Target, a DsrE family protein from Pseudomonadota: MPKIVIHIFHADESSLGTGSHLAERIRQIKDERGLALEVYVFGPAEKALMNPDFSTFNTAIDGLVKEGIAVYTCIDIAKAIAAEEAFRARGIQMAYARDKFSEYALEGATVIGF
Starting binder, a nanobody: QVQLQESGGGLVQAGDSLRLSCTTSGSTFSKLAMGWFRQAPGEEREFGASIIFTDITFYADSVKGRFTISRDNAKNTVYLQMNSLKAEDTAVYYCAAGKGMGPFTEDRAEYWGQGTQVTVSS

Computed backbone of the complex, before any changes:
Amino acid sequence: MPKIVIHIFHADESSLGTGSHLAERIRQIKDERGLALEVYVFGPAEKALMNPDFSTFNTAIDGLVKEGIAVYTCIDIAKAIAAEEAFRARGIQMAYARDKFSEYALEGATVIGF
Amino acid sequence: QVQLQESGGGLVQAGDSLRLSCTTSGSTFSKLAMGWFRQAPGEEREFGASIIFTDITFYADSVKGRFTISRDNAKNTVYLQMNSLKAEDTAVYYCAAGKGMGPFTEDRAEYWGQGTQVTVSS
């Protein structure tokens, strides 16, 4: 099954907004189009997951998880910002970026960066 | 400024249920994390339950499965449904509010209510 990975790195309004919106739009059509979807939130965008001032972004990410989409974050950043318990409770998964992006490359996944 | 007012406390028998309410006044209820802390006589105030604005909930182990936190944005109110009450649940229950996307801690609470007494007799 072809996989799309939405990688959200930058924490500017456009990157967070477009990245999370595209992920939601793909989620809506993925089954009828025969696609797998994953989201990887990294860098400054991962820190935004712990800041409620980024309310549209956090709502979008928690909504994707509720609908069964795997959302990953970098485990090292999660530790550095003490987010592990919060991410676990929100159903946000933590993994080394090297491991996930290596896996994506080996699978031939399409990775779209924001 | 946010002001919090608790209600619903009282005296009940072990095994009974109670529902606490905490109504906010002022702006921005829908973007706050809301929570309940409790303080038994002679004890430190301890975390009970909290809910962030995306409706993810957190519970202390001592109340997990018995207490349910929920929110109603239209009424600017957070609720604590307390079932299967035990004598050890006797405490003053405080509503608290602040910003956060994780477990609510006392040091992150920016606003506090005055507290409502819950007494559970055996």

The site on the target combines helix residues, among them Leu49, Met50, Ser55, Asn58, Thr59, Asp62, Lys66, Glu85, Ala86, Ala89 and Arg90, with a short loop, Asn51 to Asp53. It offers greasy patches, charges of both signs and a few polar groups. The nanobody meets it mainly with its second and third binding loops, CDR2 and CDR3. On CDR2, Ile52 leans on Arg90, Phe53 on Pro52 and Ser55, Thr54 on Asp62, Ile56 on Ala89 and Arg90, and Phe58 on Ala89. On CDR3, Lys99 pairs with Asp53, Met101 covers Met50, Pro52, Asn58 and Arg90, and Pro103 rests on Glu85 and Ala86. Residues are numbered sequentially along each chain. No laboratory measurement informs what follows: the structures and the effects on binding are all computed predictions. The starting binder is the first reference, and each candidate is compared with the reference of the moment.

Thr54, in the binder's CDR2, hydrogen-bonds to the target's Asp62 and packs against it. What happens with the replacement Thr54 to Gly, which removes the whole side chain? The calculation strongly disfavors it, and the reference stays. The model no longer settles on a reliable placement, so no new contacts can be read. Glycine has no hydroxyl to offer Asp62, which probably matters here.

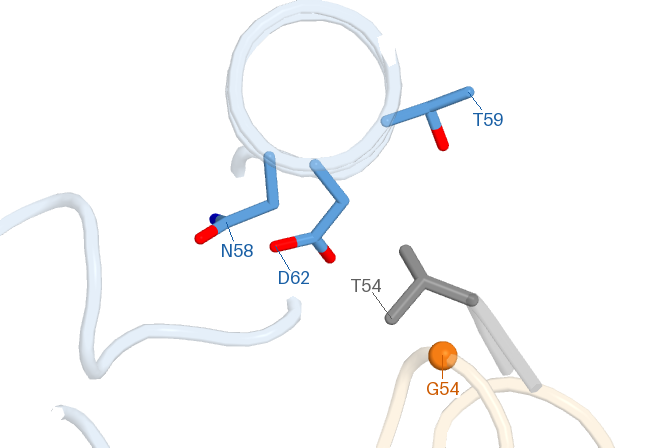
Close-up of Thr54 to Gly, old side chain gray and new one orange, with target residues Asn58, Thr59 and Asp62 in blue. Each close-up shows one of several predicted models, with close polar atoms joined by dashes; the text goes by what most predictions agree on, which may be fewer bonds.

Two replacements now come together: Lys31 to Leu in CDR1, where the lysine only grazes Ser55, and Met101 to Gln in CDR3, where the methionine packs on Met50, Pro52, Asn58 and Arg90. Does the pair help? It ranks far worse, and the reference is kept. The predicted pose is too uncertain to compare contacts. A polar amide in place of a greasy side chain may suit this patch poorly, but the two changes cannot be separated.

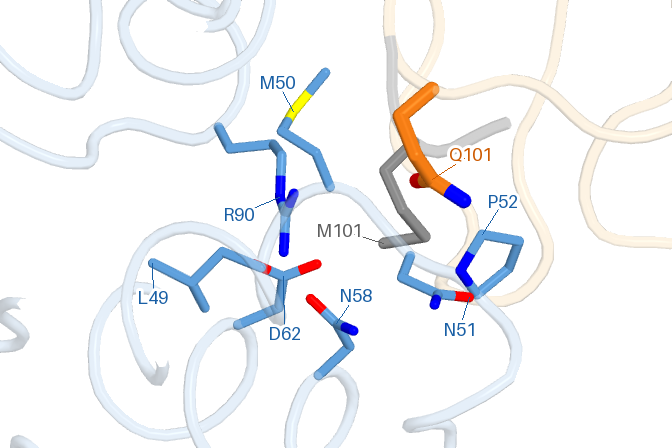
Met101 to Gln laid onto the earlier design's pose, near target residues Met50, Pro52, Asn58 and Arg90.

Ile56 in CDR2 packs on the target's Ala89 and Arg90. Would Ile56 to Val, one carbon smaller and still greasy, do as well? This candidate ranks better and becomes the reference. Val56 touches the same two residues, so the contacts do not explain the gain; they show only that the smaller side chain still reaches.

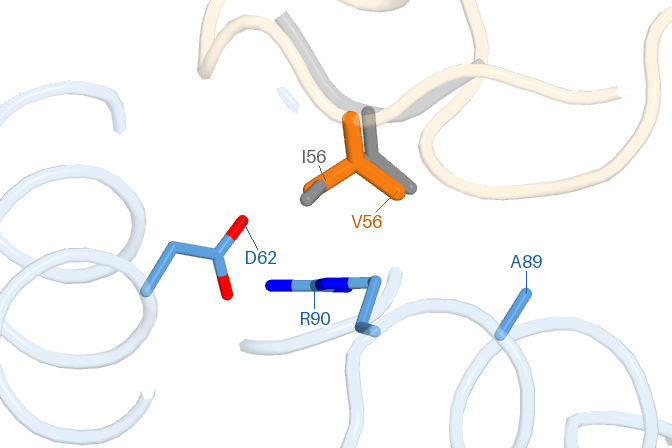
Close-up of Ile56 to Val, with target residues Asp62, Ala89 and Arg90.

Next, Thr54 to His joins Val56 to Thr. The old threonine holds Asp62 by a hydrogen bond and packing, while the old valine covers Ala89 and Arg90. Can a larger polar ring and a more polar neighbor take over? The calculation disfavors the pair heavily, so neither is carried forward. No dependable pose emerges. Histidine's bulk or the loss of greasy surface at 56 could be to blame, and the pairing leaves that open.

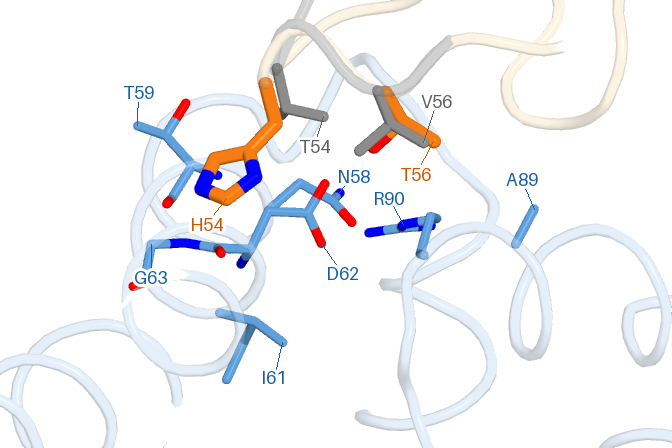
Thr54 to His and Val56 to Thr laid onto the earlier design's pose, near target residues Asp62, Ala89 and Arg90.

What if the same two positions turn greasier, with Thr54 to Ile and Val56 to Leu? The contacts at stake are again those with Asp62, and with Ala89 and Arg90. This too is ranked far worse, and the reference holds. The modelled placement is unreliable. Isoleucine cannot hydrogen-bond to Asp62 through its side chain, a plausible part of the loss, though the leucine may contribute.

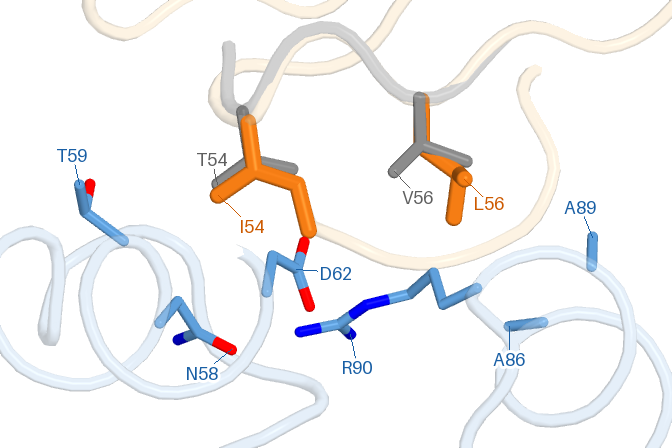
Thr54 to Ile and Val56 to Leu laid onto the earlier design's pose, near target residues Asp62, Ala89 and Arg90.

In CDR3, Lys99 forms a salt bridge with Asp53 and packs on Pro52, while Gly102 comes only lightly near Met50 and Ala86. Do Lys99 to Arg and Gly102 to Lys, made together, strengthen this edge? Far from it: the candidate falls well below the reference, which remains. Its pose cannot be trusted. Arginine keeps the positive charge, so the long side chain newly placed at 102 is one suspect, but the pair does not prove it.

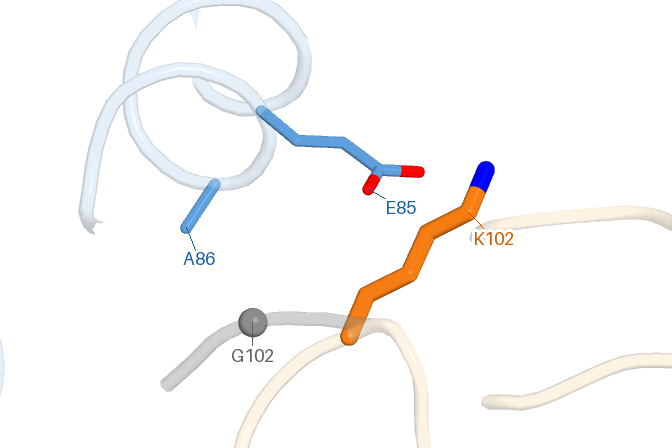
Gly102 to Lys laid onto the earlier design's pose, near target residues Glu85 and Ala86.

Ala33 in CDR1 has no steady contact with the target; Val56 packs on Ala89 and Arg90. What do Ala33 to Phe and Val56 to Ile do in combination? They rank far worse, and the reference is unchanged. Ile56 still packs on Ala89 and Arg90, and Phe33 gains no steady contact, but Lys99 loses its packing on Pro52. That one lost contact hardly accounts for so large a drop; a bulky ring at 33 might disturb the binder itself.

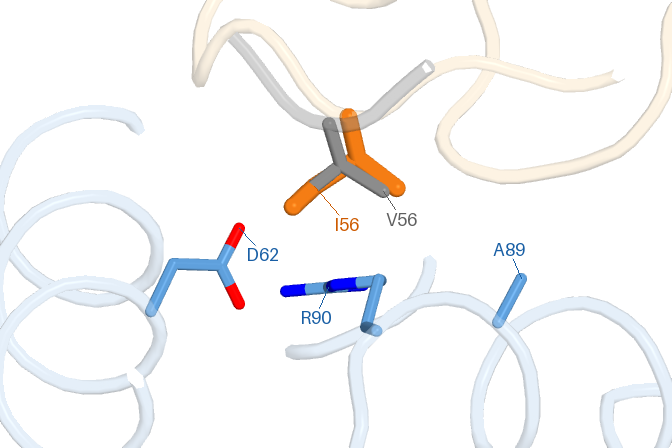
Close-up of Val56 to Ile, with target residues Asp62, Ala89 and Arg90.

Consider Ile52 to Leu in CDR2 with Met101 to Gly in CDR3. Ile52 packs on Arg90, and Met101 on Met50, Asn51, Pro52 and Asn58. Is a slimmer CDR3 tolerable? The calculation strongly disfavors the candidate, leaving the reference in place. No pose is firm enough to read. Glycine removes all the greasy surface methionine supplied, a likely contributor, while the effect of leucine at 52 stays unknown.

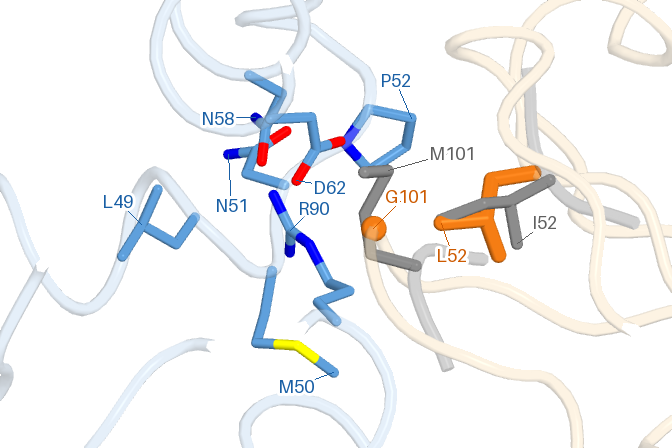
Close-up of Met101 to Gly and Ile52 to Leu, with target residues Met50, Pro52, Asn58 and Arg90.

Phe53 in CDR2 packs on Pro52 and Ser55, whereas Phe104 in CDR3 has no steady target contact. Can both aromatic rings give way, as Phe53 to Leu and Phe104 to Leu? They can: the pair ranks better and becomes the reference. Leu53 keeps both contacts and Thr54 now also packs on Thr59, though Lys99 lets go of Pro52. Leucine is evidently greasy enough at 53, but which replacement brings the gain is not isolated.

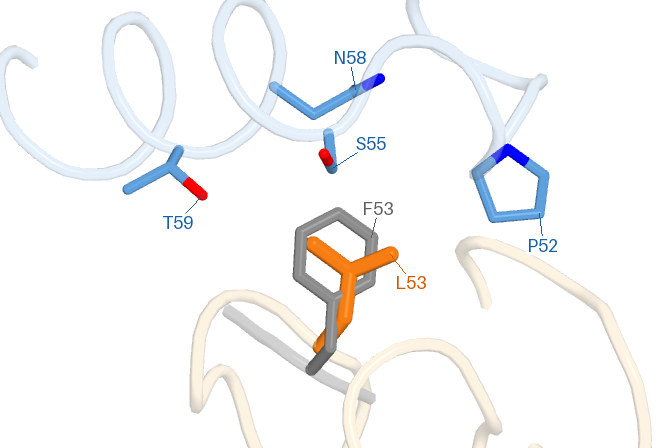
Close-up of Phe53 to Leu, with target residues Pro52, Ser55, Asn58 and Thr59.

Thr54 now packs on Asn58, Thr59 and Asp62, and still hydrogen-bonds to Asp62. Would Thr54 to Ala, keeping a small side chain but no hydroxyl, be enough? The candidate ranks far worse, so threonine stays in the reference. The model gives no reliable pose. As this is a lone replacement, the loss belongs to position 54, and the missing hydrogen bond is its simplest explanation.

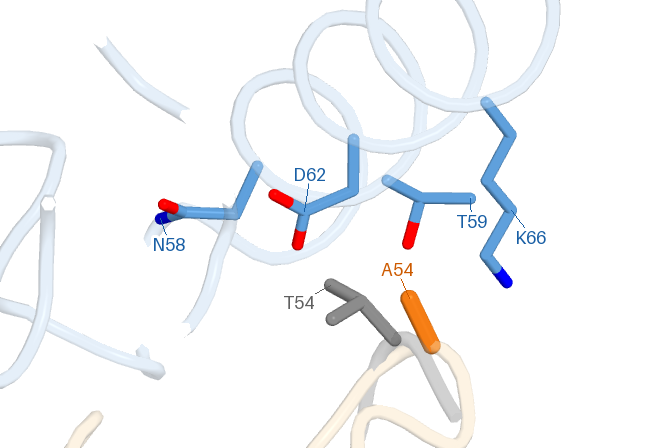
Close-up of Thr54 to Ala, with target residues Asn58, Thr59, Asp62 and Lys66.

Met101 now touches Leu49, Met50, Asn51, Pro52, Asn58 and Arg90. Could Met101 to Tyr, a broad ring bearing a hydroxyl, cover the same ground? It is disfavored by a wide margin, and the reference stands. No trustworthy placement results. The rigid, bulkier ring may not fit where flexible methionine does.

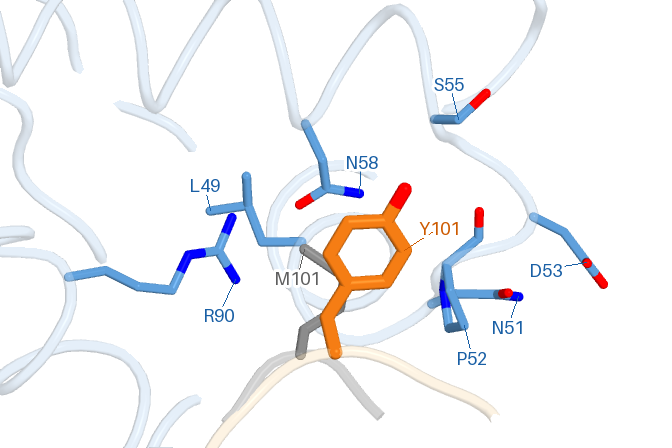
Met101 to Tyr laid onto the earlier design's pose, near target residues Leu49, Asn51, Pro52, Asn58 and Arg90.

Then what of the ring without the hydroxyl, Met101 to Phe, set against the same six contacts? It ranks worse, though not drastically so, and methionine is retained. Phe101 packs on Asn51, Pro52, Ser55, Asn58 and Arg90, giving up Leu49 and Met50. Val56, Phe58 and Lys99 pick up contacts, but Leu53 loses both of its own and Thr54 loses Asn58. The ring probably crowds Leu53, with which it now shares Pro52 and Ser55.

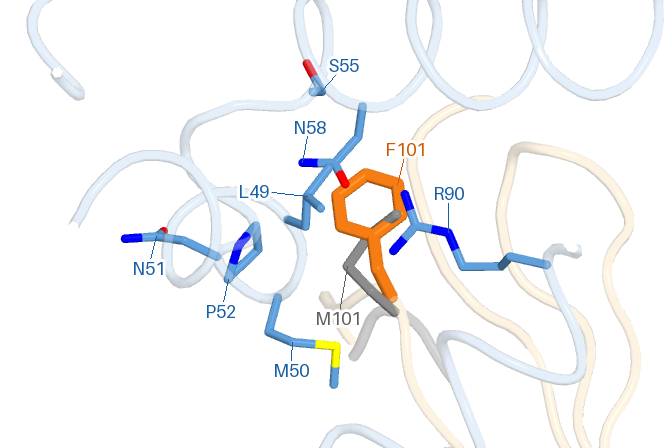
Close-up of Met101 to Phe, with target residues Leu49, Met50, Pro52, Ser55, Asn58 and Arg90.

Gly102 in CDR3 lies close to Ala86 with hardly any contact. Does Gly102 to Thr turn that nearness into something useful? The calculation says no: it ranks worse, and glycine remains. Thr102 makes only slight contact with Met50 and Ala86. Around it, new salt bridges link Lys31 to Asp53 and Arg108 to Glu85, and Pro103 gains Ala89 but loses Glu85, while Val56 loses Arg90. Added bulk may shift the loop; the contact changes alone do not settle it.

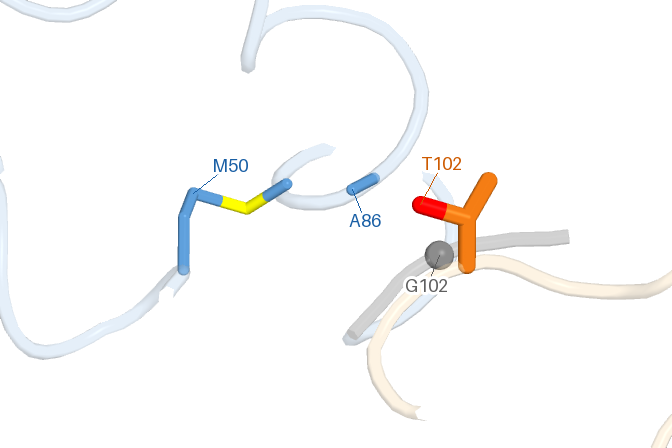
Close-up of Gly102 to Thr, with target residues Met50 and Ala86.

Thr54 to Gly returns, now on a reference with Val56, Leu53 and Leu104. Thr54 packs on Asn58, Thr59 and Asp62 and hydrogen-bonds to Asp62. Does the altered surrounding make glycine acceptable? Again it ranks far worse, and the reference keeps threonine. The pose is once more unreliable. The likely reason is also unchanged: glycine supplies neither the packing nor the hydroxyl.

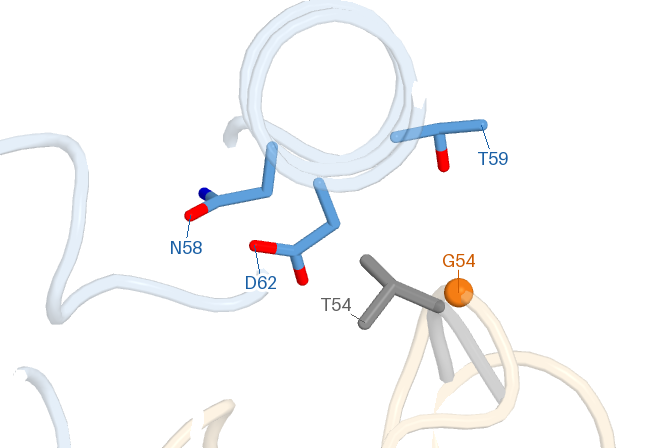
Thr54 to Gly laid onto the earlier design's pose, near target residues Asn58, Thr59 and Asp62.

Ile52 packs on Arg90, and Met101 spans Leu49 through Pro52 plus Asn58 and Arg90. How does the more polar pair Ile52 to Thr and Met101 to Asn fare? Very poorly; it ranks far below the reference, which is kept. No contacts can be read with confidence. Both replacements shorten and polarize greasy side chains, which probably costs packing, but their shares cannot be divided.

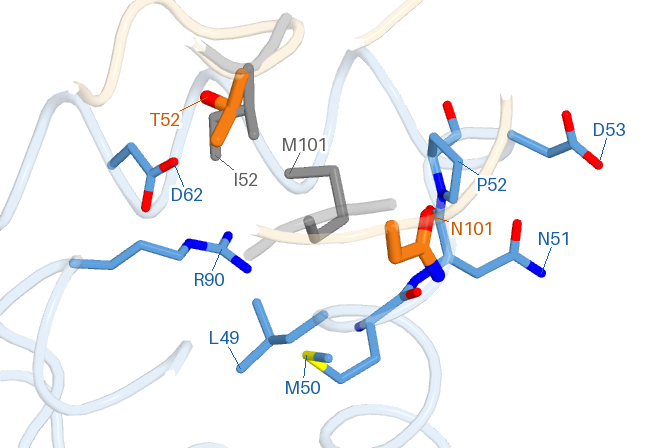
Met101 to Asn and Ile52 to Thr laid onto the earlier design's pose, near target residues Met50, Pro52, Asn58 and Arg90.

Gly100 in CDR3 scarcely meets Pro52, and Asp107, in the same loop, has no steady target contact. What follows from Gly100 to Ile with Asp107 to Glu? The pair is favored by the calculation and becomes the reference. Ile100 packs on Met50, greasy against greasy, a plausible source of the gain; Glu107 still has no steady contact. Thr54 adds a backbone hydrogen bond to Lys66 while losing Asn58 and Thr59, and Val56 and Phe58 pack on Ala89 and Ala86. The two replacements are not tested apart.

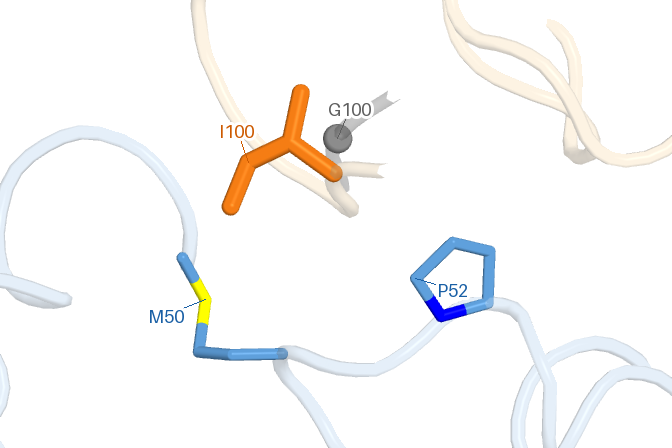
Close-up of Gly100 to Ile, with target residues Met50 and Pro52.

Phe58 in CDR2 packs on Ala86 and Ala89. Does Phe58 to Tyr, which adds a hydroxyl to the ring, improve on it? It ranks worse, and phenylalanine stays. Tyr58 keeps both alanines and even hydrogen-bonds to the backbone of Ala86. The contacts therefore do not explain the loss; burying a polar hydroxyl among alanines may cost more than the bond returns.

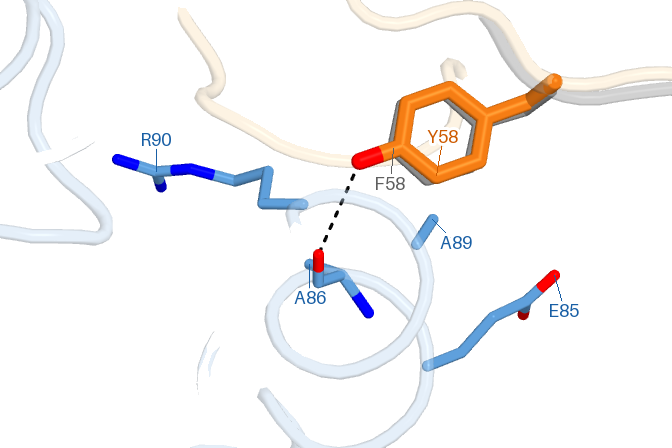
Close-up of Phe58 to Tyr, with target residues Glu85, Ala86, Ala89 and Arg90.

The best design is thus the one carrying Ile56 to Val, Phe53 to Leu, Phe104 to Leu, Gly100 to Ile and Asp107 to Glu, and it ranks far better than the starting binder: QVQLQESGGGLVQAGDSLRLSCTTSGSTFSKLAMGWFRQAPGEEREFGASIILTDVTFYADSVKGRFTISRDNAKNTVYLQMNSLKAEDTAVYYCAAGKIMGPLTEERAEYWGQGTQVTVSS

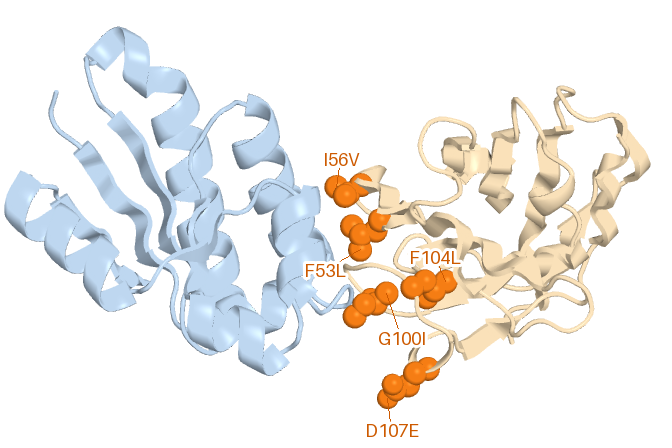
The whole final complex, target pale blue and binder pale orange, with the side chains that differ from the start as orange spheres.

What does this target want from a binder? The predictions favor threonine at 54, where a small side chain can both pack on Asp62 and hydrogen-bond to it. Glycine and alanine fail there on their own; histidine and isoleucine fail only in company, so the case against them is less certain. Position 101 calls for a long, flexible, greasy side chain across Met50, Pro52, Asn58 and Arg90. Methionine outranks phenylalanine and, by far more, tyrosine; glycine, glutamine and asparagine also do badly, each alongside another change.

Around these two, modest greasy side chains serve best: valine at 56 against Ala89 and Arg90, leucine at 53 against Pro52 and Ser55, and isoleucine at 100 against Met50, the last two supported only as parts of pairs. Phenylalanine at 58 is preferred to tyrosine beside Ala86 and Ala89. Ile52 on Arg90 and Lys99 facing Asp53 are worth keeping, though neither is tested alone. Glycine at 102 is better left bare, since threonine there ranks worse. The things to avoid are losing the hydroxyl at 54, trading methionine at 101 for a polar or ring-bearing side chain, and assuming that an extra hydrogen bond or salt bridge must improve the predicted binding.